Researcher: The target is an I/LWEQ domain-containing protein from Protostomia: MEAHPAFATDDYQWSEGLISASRLVAAAVHQLCEAANALVQGHSSEEKLISAAKQVASSTAHLLVACKVKSDLDSRAMQRLQSAGHAVKTATEHLVMAARSAIHEDERTLIISQRMVSGIAQVMDAQEQVLRKERELIEARGKLAALNKARYERGMSPNTDH
The starting binder is an 80-residue minibinder: SKEERLKKLLEKVIEIYEMIPKIGKAVIEVYEEEAKKSGGKDTEEFRKKVIEKLREVLGDKIQKLLKLVKELLEEVEKLQ
Where do they meet?

Modeller: On a largely nonpolar, helical face of the target. Binder helix 1 runs from target Trp14 past Val88 to Ala102, helix 2 meets target Leu39 and Val40, and helix 3 follows target Ala26, Val29 and Cys33. All structures and binding outcomes here come from computation, not measurement.

Researcher: How does the binder fare with Leu9Asn + Leu65Ile?

Modeller: It ranks far worse than the start, with no reliable placement on the target. Leu9 originally lies against target Ile19 and Ser22, and Leu65, in helix 3, against target Val29 and Cys33. Added polarity at 9 or branching near the backbone at 65 could be responsible.

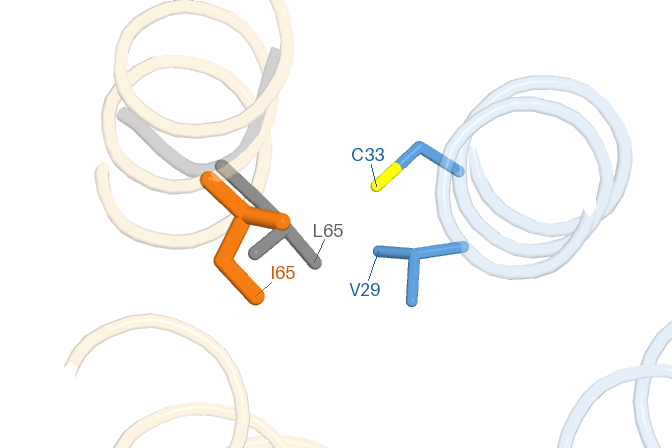
Leu65Ile beside target Val29 and Cys33, with the old side chain gray, the new one orange and target residues blue. In every panel, a dashed line is a polar contact in that particular model; the description keeps to bonds found in a majority of the models.

Researcher: And Lys2Arg + Tyr17His?

Modeller: Predicted affinity is lower. In helix 1, Arg2 keeps the hydrogen bond to target Ser15 and adds a salt bridge to target Glu16. His17 still hydrogen-bonds to target Thr60 but loses target Leu63, Leu81 and Gly85. The smaller, more polar ring may fill this pocket poorly, though the mutations are not separated.

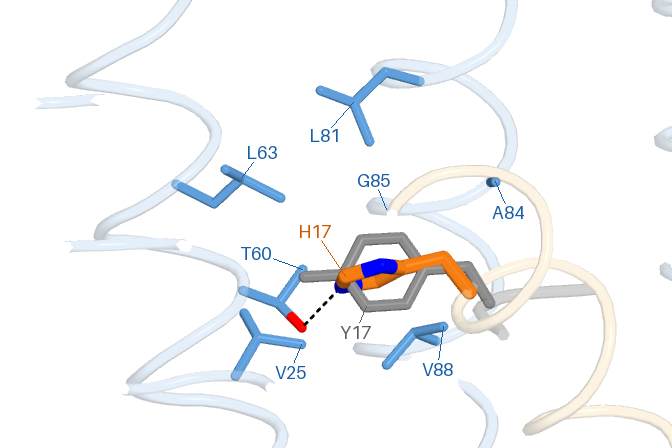
Tyr17His among target Thr60, Leu63, Leu81 and Val88.

Researcher: What about Lys7Arg + Ile62Ala?

Modeller: This variant ranks far worse, and its binding position is uncertain. Lys7 only grazes target Asp74, whereas Ile62 in helix 3 covers target Ala36 and Asn37. Losing that nonpolar bulk is the likelier cause.

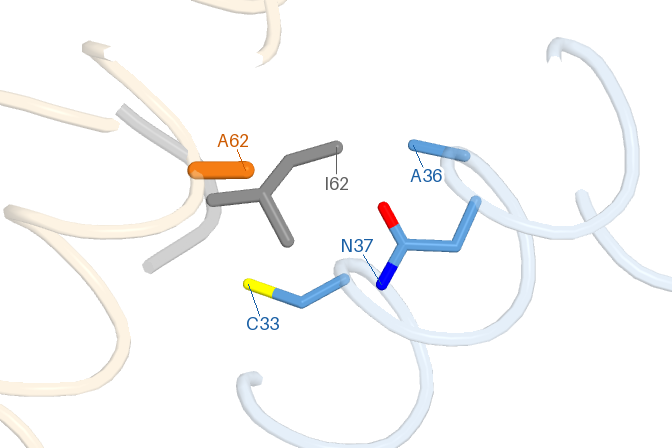
Ile62Ala near target Cys33, Ala36 and Asn37.

Researcher: What does Val76Ile do?

Modeller: It ranks worse. Late in helix 3, valine only brushes the target, while isoleucine presses against target Ser22 and Arg23. Binder Leu6 loses target Ser15, so the extra bulk may nudge helix 1.

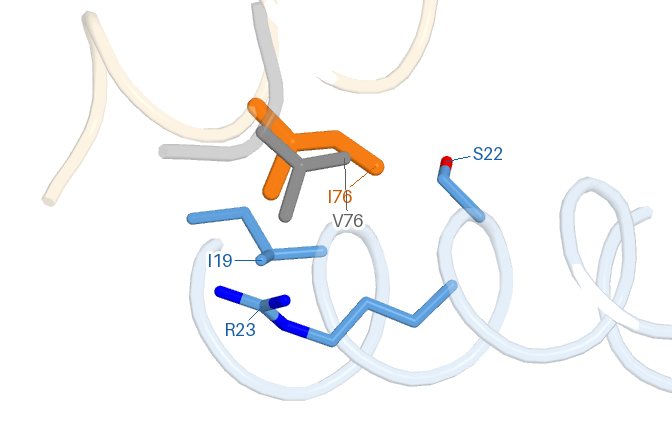
Val76Ile beside target Ile19, Ser22 and Arg23.

Researcher: And Leu66Val?

Modeller: Predicted affinity is far lower. Both side chains touch target Cys33, but binder Leu6, Pro21 and Tyr31 each lose a contact, while Leu58 gains target Val40. Valine branches close to the backbone and favors helices less, which may disturb helix 3.

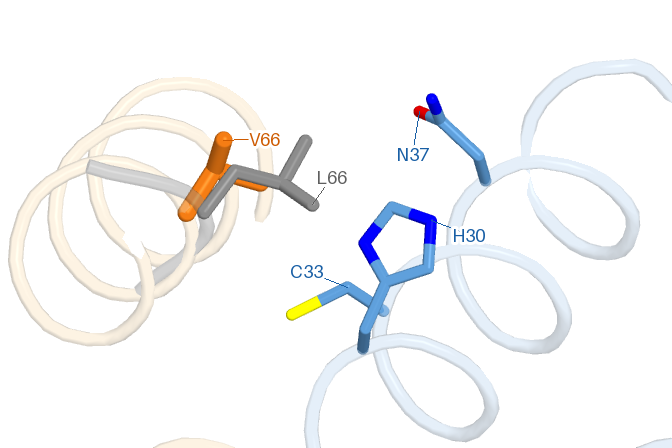
Leu66Val near target His30, Cys33 and Asn37.

Researcher: How about Tyr17Phe + Asp42Asn?

Modeller: The ranking is essentially unchanged. Phe17 gives up the hydrogen bond to target Thr60 but keeps the ring's packing, suggesting the hydroxyl is dispensable. Loop residue Asn42 reaches target Leu110, where aspartate only skimmed target Ala102.

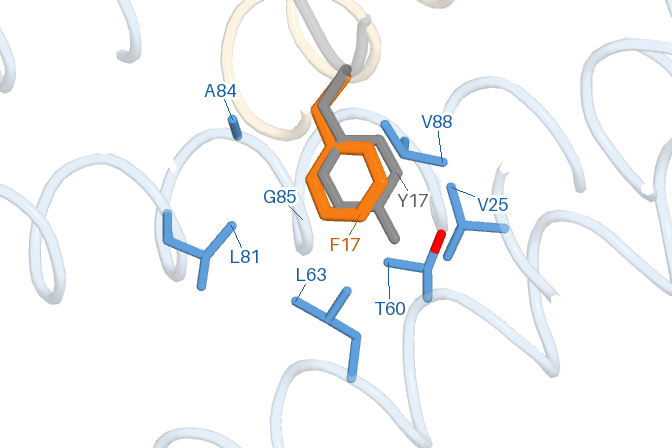
Tyr17Phe among target Val25, Thr60, Leu81 and Val88.

Researcher: What happens with Ile20Leu + Val76Ala?

Modeller: It ranks far worse. Residue 20 in helix 1 touches target Val88 either way, and Ala76 settles against target Arg23. These contacts explain neither the drop nor which mutation causes it.

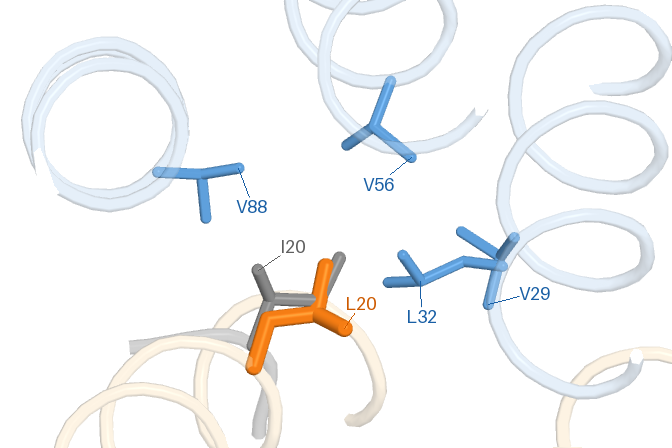
Ile20Leu near target Val29, Leu32, Val56 and Val88.

Researcher: And Ile28Ala + Glu77Arg?

Modeller: Predicted affinity is higher, making this the running best, with both mutations carried forward. Ala28 in helix 1 keeps target His94 but releases target Ile120. Binder Glu32 gains a hydrogen bond to target His94, and binder Tyr31 and Phe46 gain target Ala99 and Ala102, respectively, although Tyr31 loses its hydrogen bond to target Glu46. A smaller residue may let the helix settle closer. Residue 77 has no lasting target contact before or after, but its charge reversal could contribute.

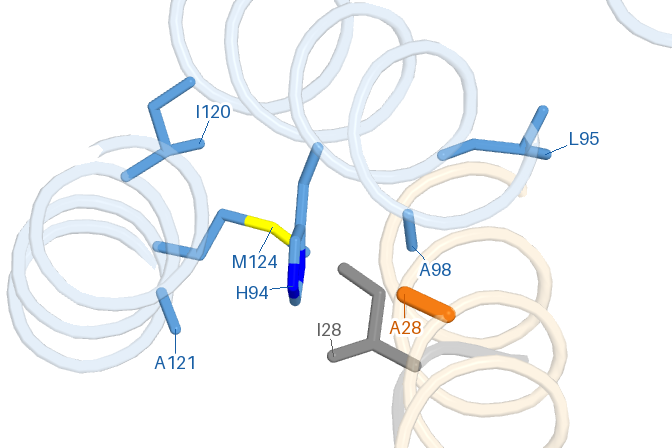
Ile28Ala near target His94, Leu95 and Ile120.

Researcher: What does Leu9Tyr do on that background?

Modeller: It ranks level with the running best. Tyrosine retains leucine's contact with target Ser22 and adds a hydrogen bond to it, while binder Leu72 loses target Ala26. There appears to be room for a ring, without net benefit.

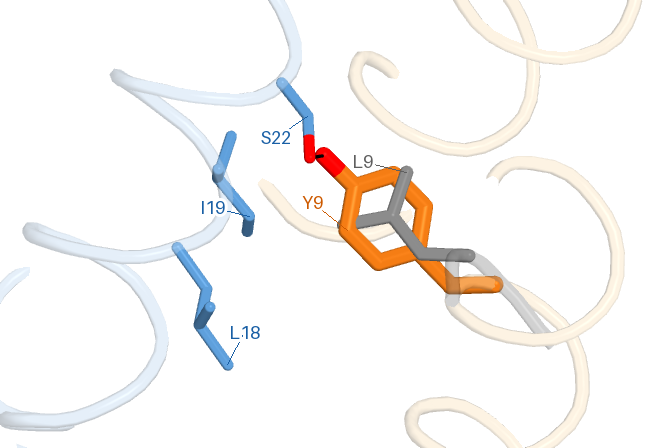
Leu9Tyr beside target Leu18, Ile19 and Ser22.

Researcher: And Gly24Ala?

Modeller: This ranks better and becomes the running best. Glycine in helix 1 hardly reaches target Ala91 and Leu95; alanine rests against both, and binder Ala28 also gains target Leu95. The methyl group probably fills a small nonpolar gap and steadies the helix.

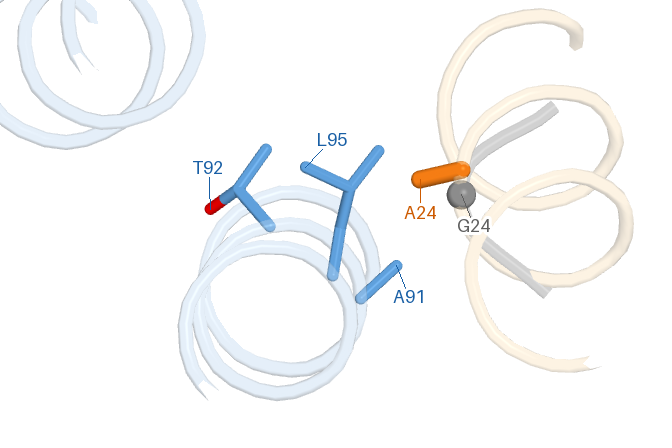
Gly24Ala facing target Ala91, Thr92 and Leu95.

Researcher: How does Leu66Gln compare?

Modeller: Predicted affinity holds about steady, so leucine stays. Glutamine keeps target Cys33 but loses target His30. Against valine's result on the earlier background, this suggests that reach and helix compatibility matter more here than hydrophobicity.

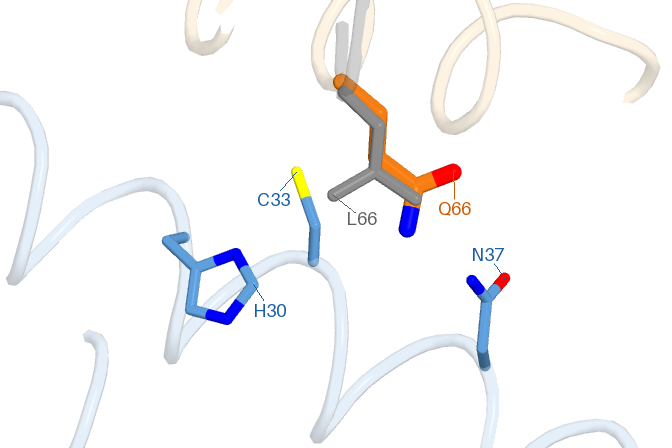
Leu66Gln near target His30, Cys33 and Asn37.

Researcher: What about Ile51Arg + Ile62Leu?

Modeller: The pair ranks about the same. Arg51 in helix 2 keeps target Val40, presumably through its aliphatic stem, but loses target Gly42. Leu62 retains target Cys33 and Ala36 and adds Asn37, consistent with this position needing bulk more than one exact shape.

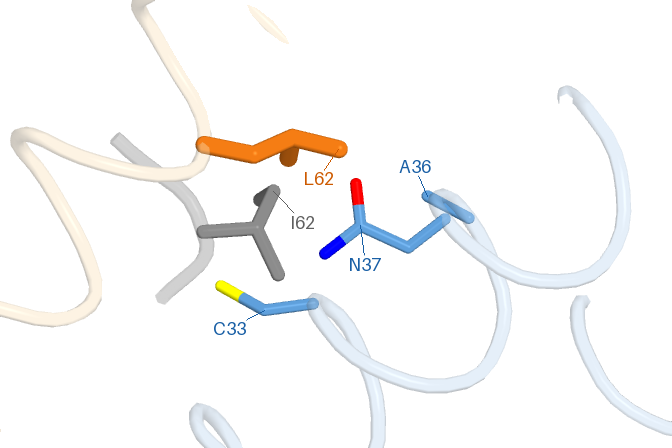
Ile62Leu beside target Cys33, Ala36 and Asn37.

Researcher: And Pro21Val + Glu32Thr?

Modeller: There is no clear change in rank. In helix 1, Val21 keeps target Ala87 and Val88 while trading target Ala91 for Met124 and Glu128. Thr32 loses the hydrogen bond to target His94, and binder Glu11 gains salt bridges to target Arg80 and Arg135. Gains and losses may cancel.

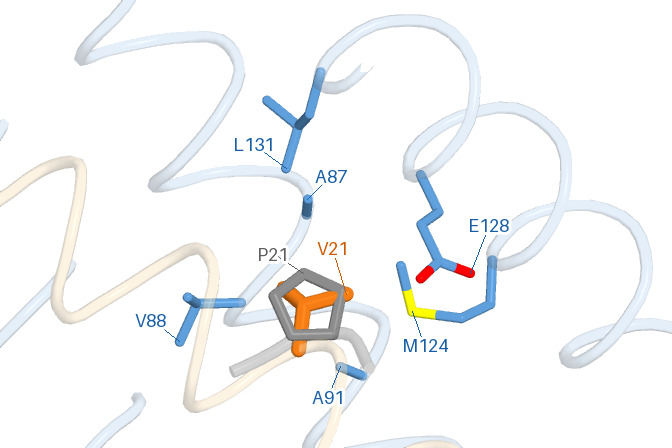
Pro21Val near target Ala87, Val88, Ala91 and Met124, with the old binder laid onto the new pose.

Researcher: What does Tyr17Lys do?

Modeller: Predicted affinity is far lower, and no dependable binding arrangement emerges. Tyrosine fills the pocket formed by target Val25, Thr60, Leu81, Ala84, Gly85 and Val88. Lysine would probably bury an unpaired charge there while losing the ring's broad surface.

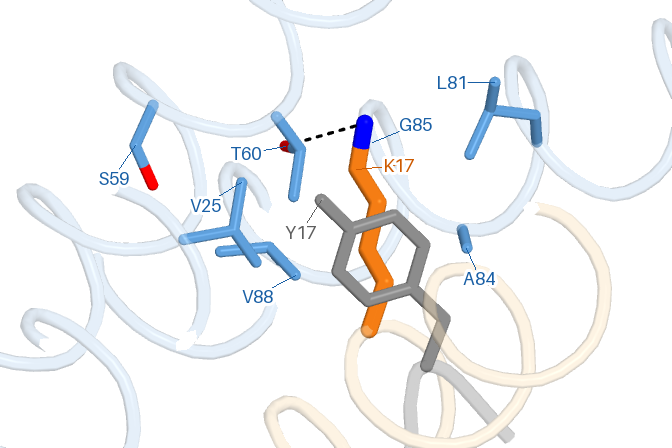
Tyr17Lys among target Val25, Thr60, Leu81 and Val88.

Researcher: And Leu10Ile + Tyr17Phe?

Modeller: It ranks alongside the running best. Ile10 in helix 1 touches target Leu18 and Leu73, as leucine does. Phe17 again loses the hydrogen bond but keeps the pocket, adding target Leu63. The ring seems to be what counts.

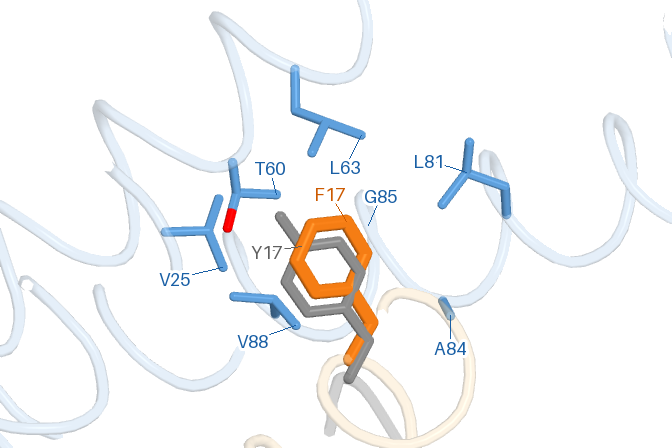
Tyr17Phe among target Thr60, Leu63, Leu81 and Val88.

Researcher: How about Ile20Val?

Modeller: Predicted affinity is much the same. The shorter side chain still reaches target Val29 and Val88, so isoleucine's extra carbon seems unnecessary. Both branch near the backbone, unlike leucine, but the earlier paired variant cannot establish that this matters.

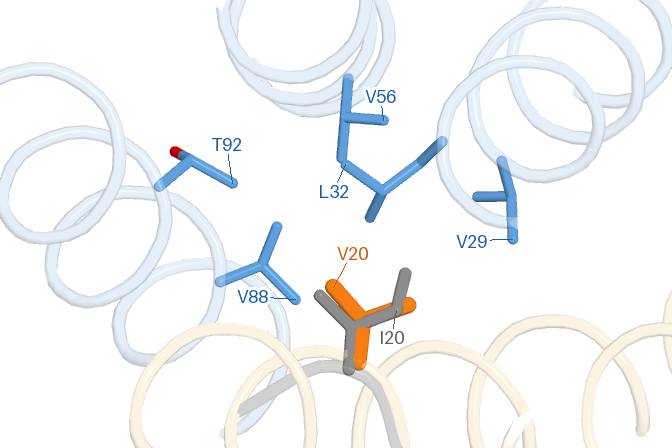
Ile20Val near target Val29, Leu32 and Val88.

Researcher: And Ile14Leu + Arg47Tyr?

Modeller: That ranks worse. Leu14 in helix 1 keeps target Arg80 and Leu81 and adds Ala77, while Tyr47 in helix 2 forfeits the salt bridge to target Glu46. Binder Tyr17 also loses target Val88, and binder Ala24 loses target Leu95. Either the missing charge pair or a shifted helix could explain it.

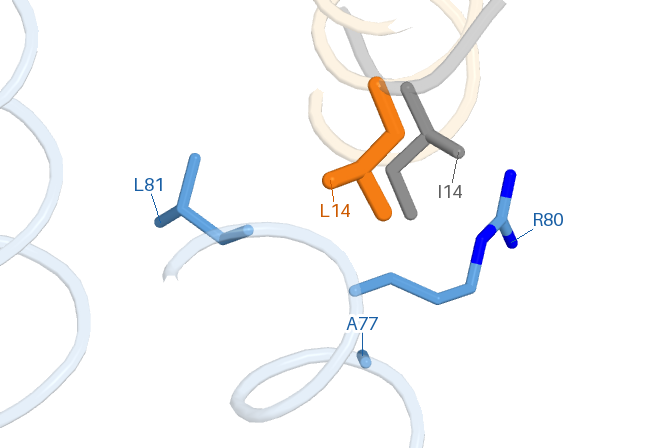
Ile14Leu beside target Ala77, Arg80 and Leu81.

Researcher: Which design is best overall?

Modeller: The one carrying Gly24Ala + Ile28Ala + Glu77Arg. It ranks far better than the start and has a confidently predicted interface. Its sequence is: SKEERLKKLLEKVIEIYEMIPKIAKAVAEVYEEEAKKSGGKDTEEFRKKVIEKLREVLGDKIQKLLKLVKELLEEVRKLQ

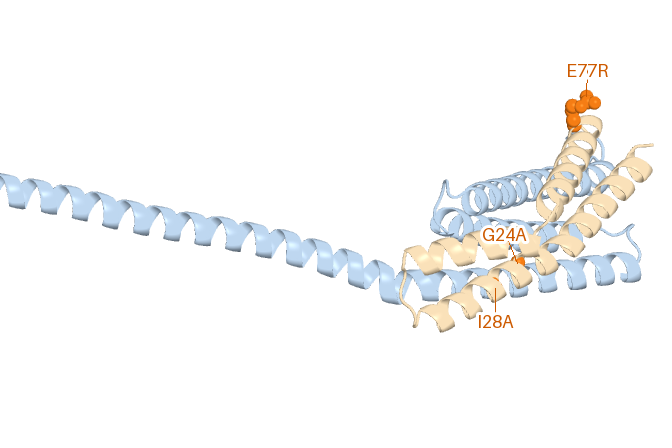
The final complex, with the target pale blue, the binder pale orange and side chains that differ from the start as orange spheres.

Researcher: So what does this target want from a binder?

Modeller: The predictions favor a large aromatic ring, tyrosine or phenylalanine, at binder position 17, in the pocket around target Thr60, Leu81 and Val88. They favor alanine at 24, against target Ala91 and Leu95, and probably at 28, though that mutation comes paired with Glu77Arg.

Nonpolar side chains carry much of the remaining interface: leucine or isoleucine at 10 and 62, isoleucine or valine at 20, and leucine at 65. Position 9 accepts leucine or tyrosine, and 66 accepts leucine or glutamine. Arg47 seems worth keeping opposite target Glu46.

The predictions disfavor lysine at 17, valine at 66 and isoleucine at 76. Histidine at 17 and alanine at 62 are also suspect, on the weaker evidence of paired mutations. Overall, they favor close-fitting helices, since an added hydrogen bond or salt bridge does not reliably raise predicted affinity.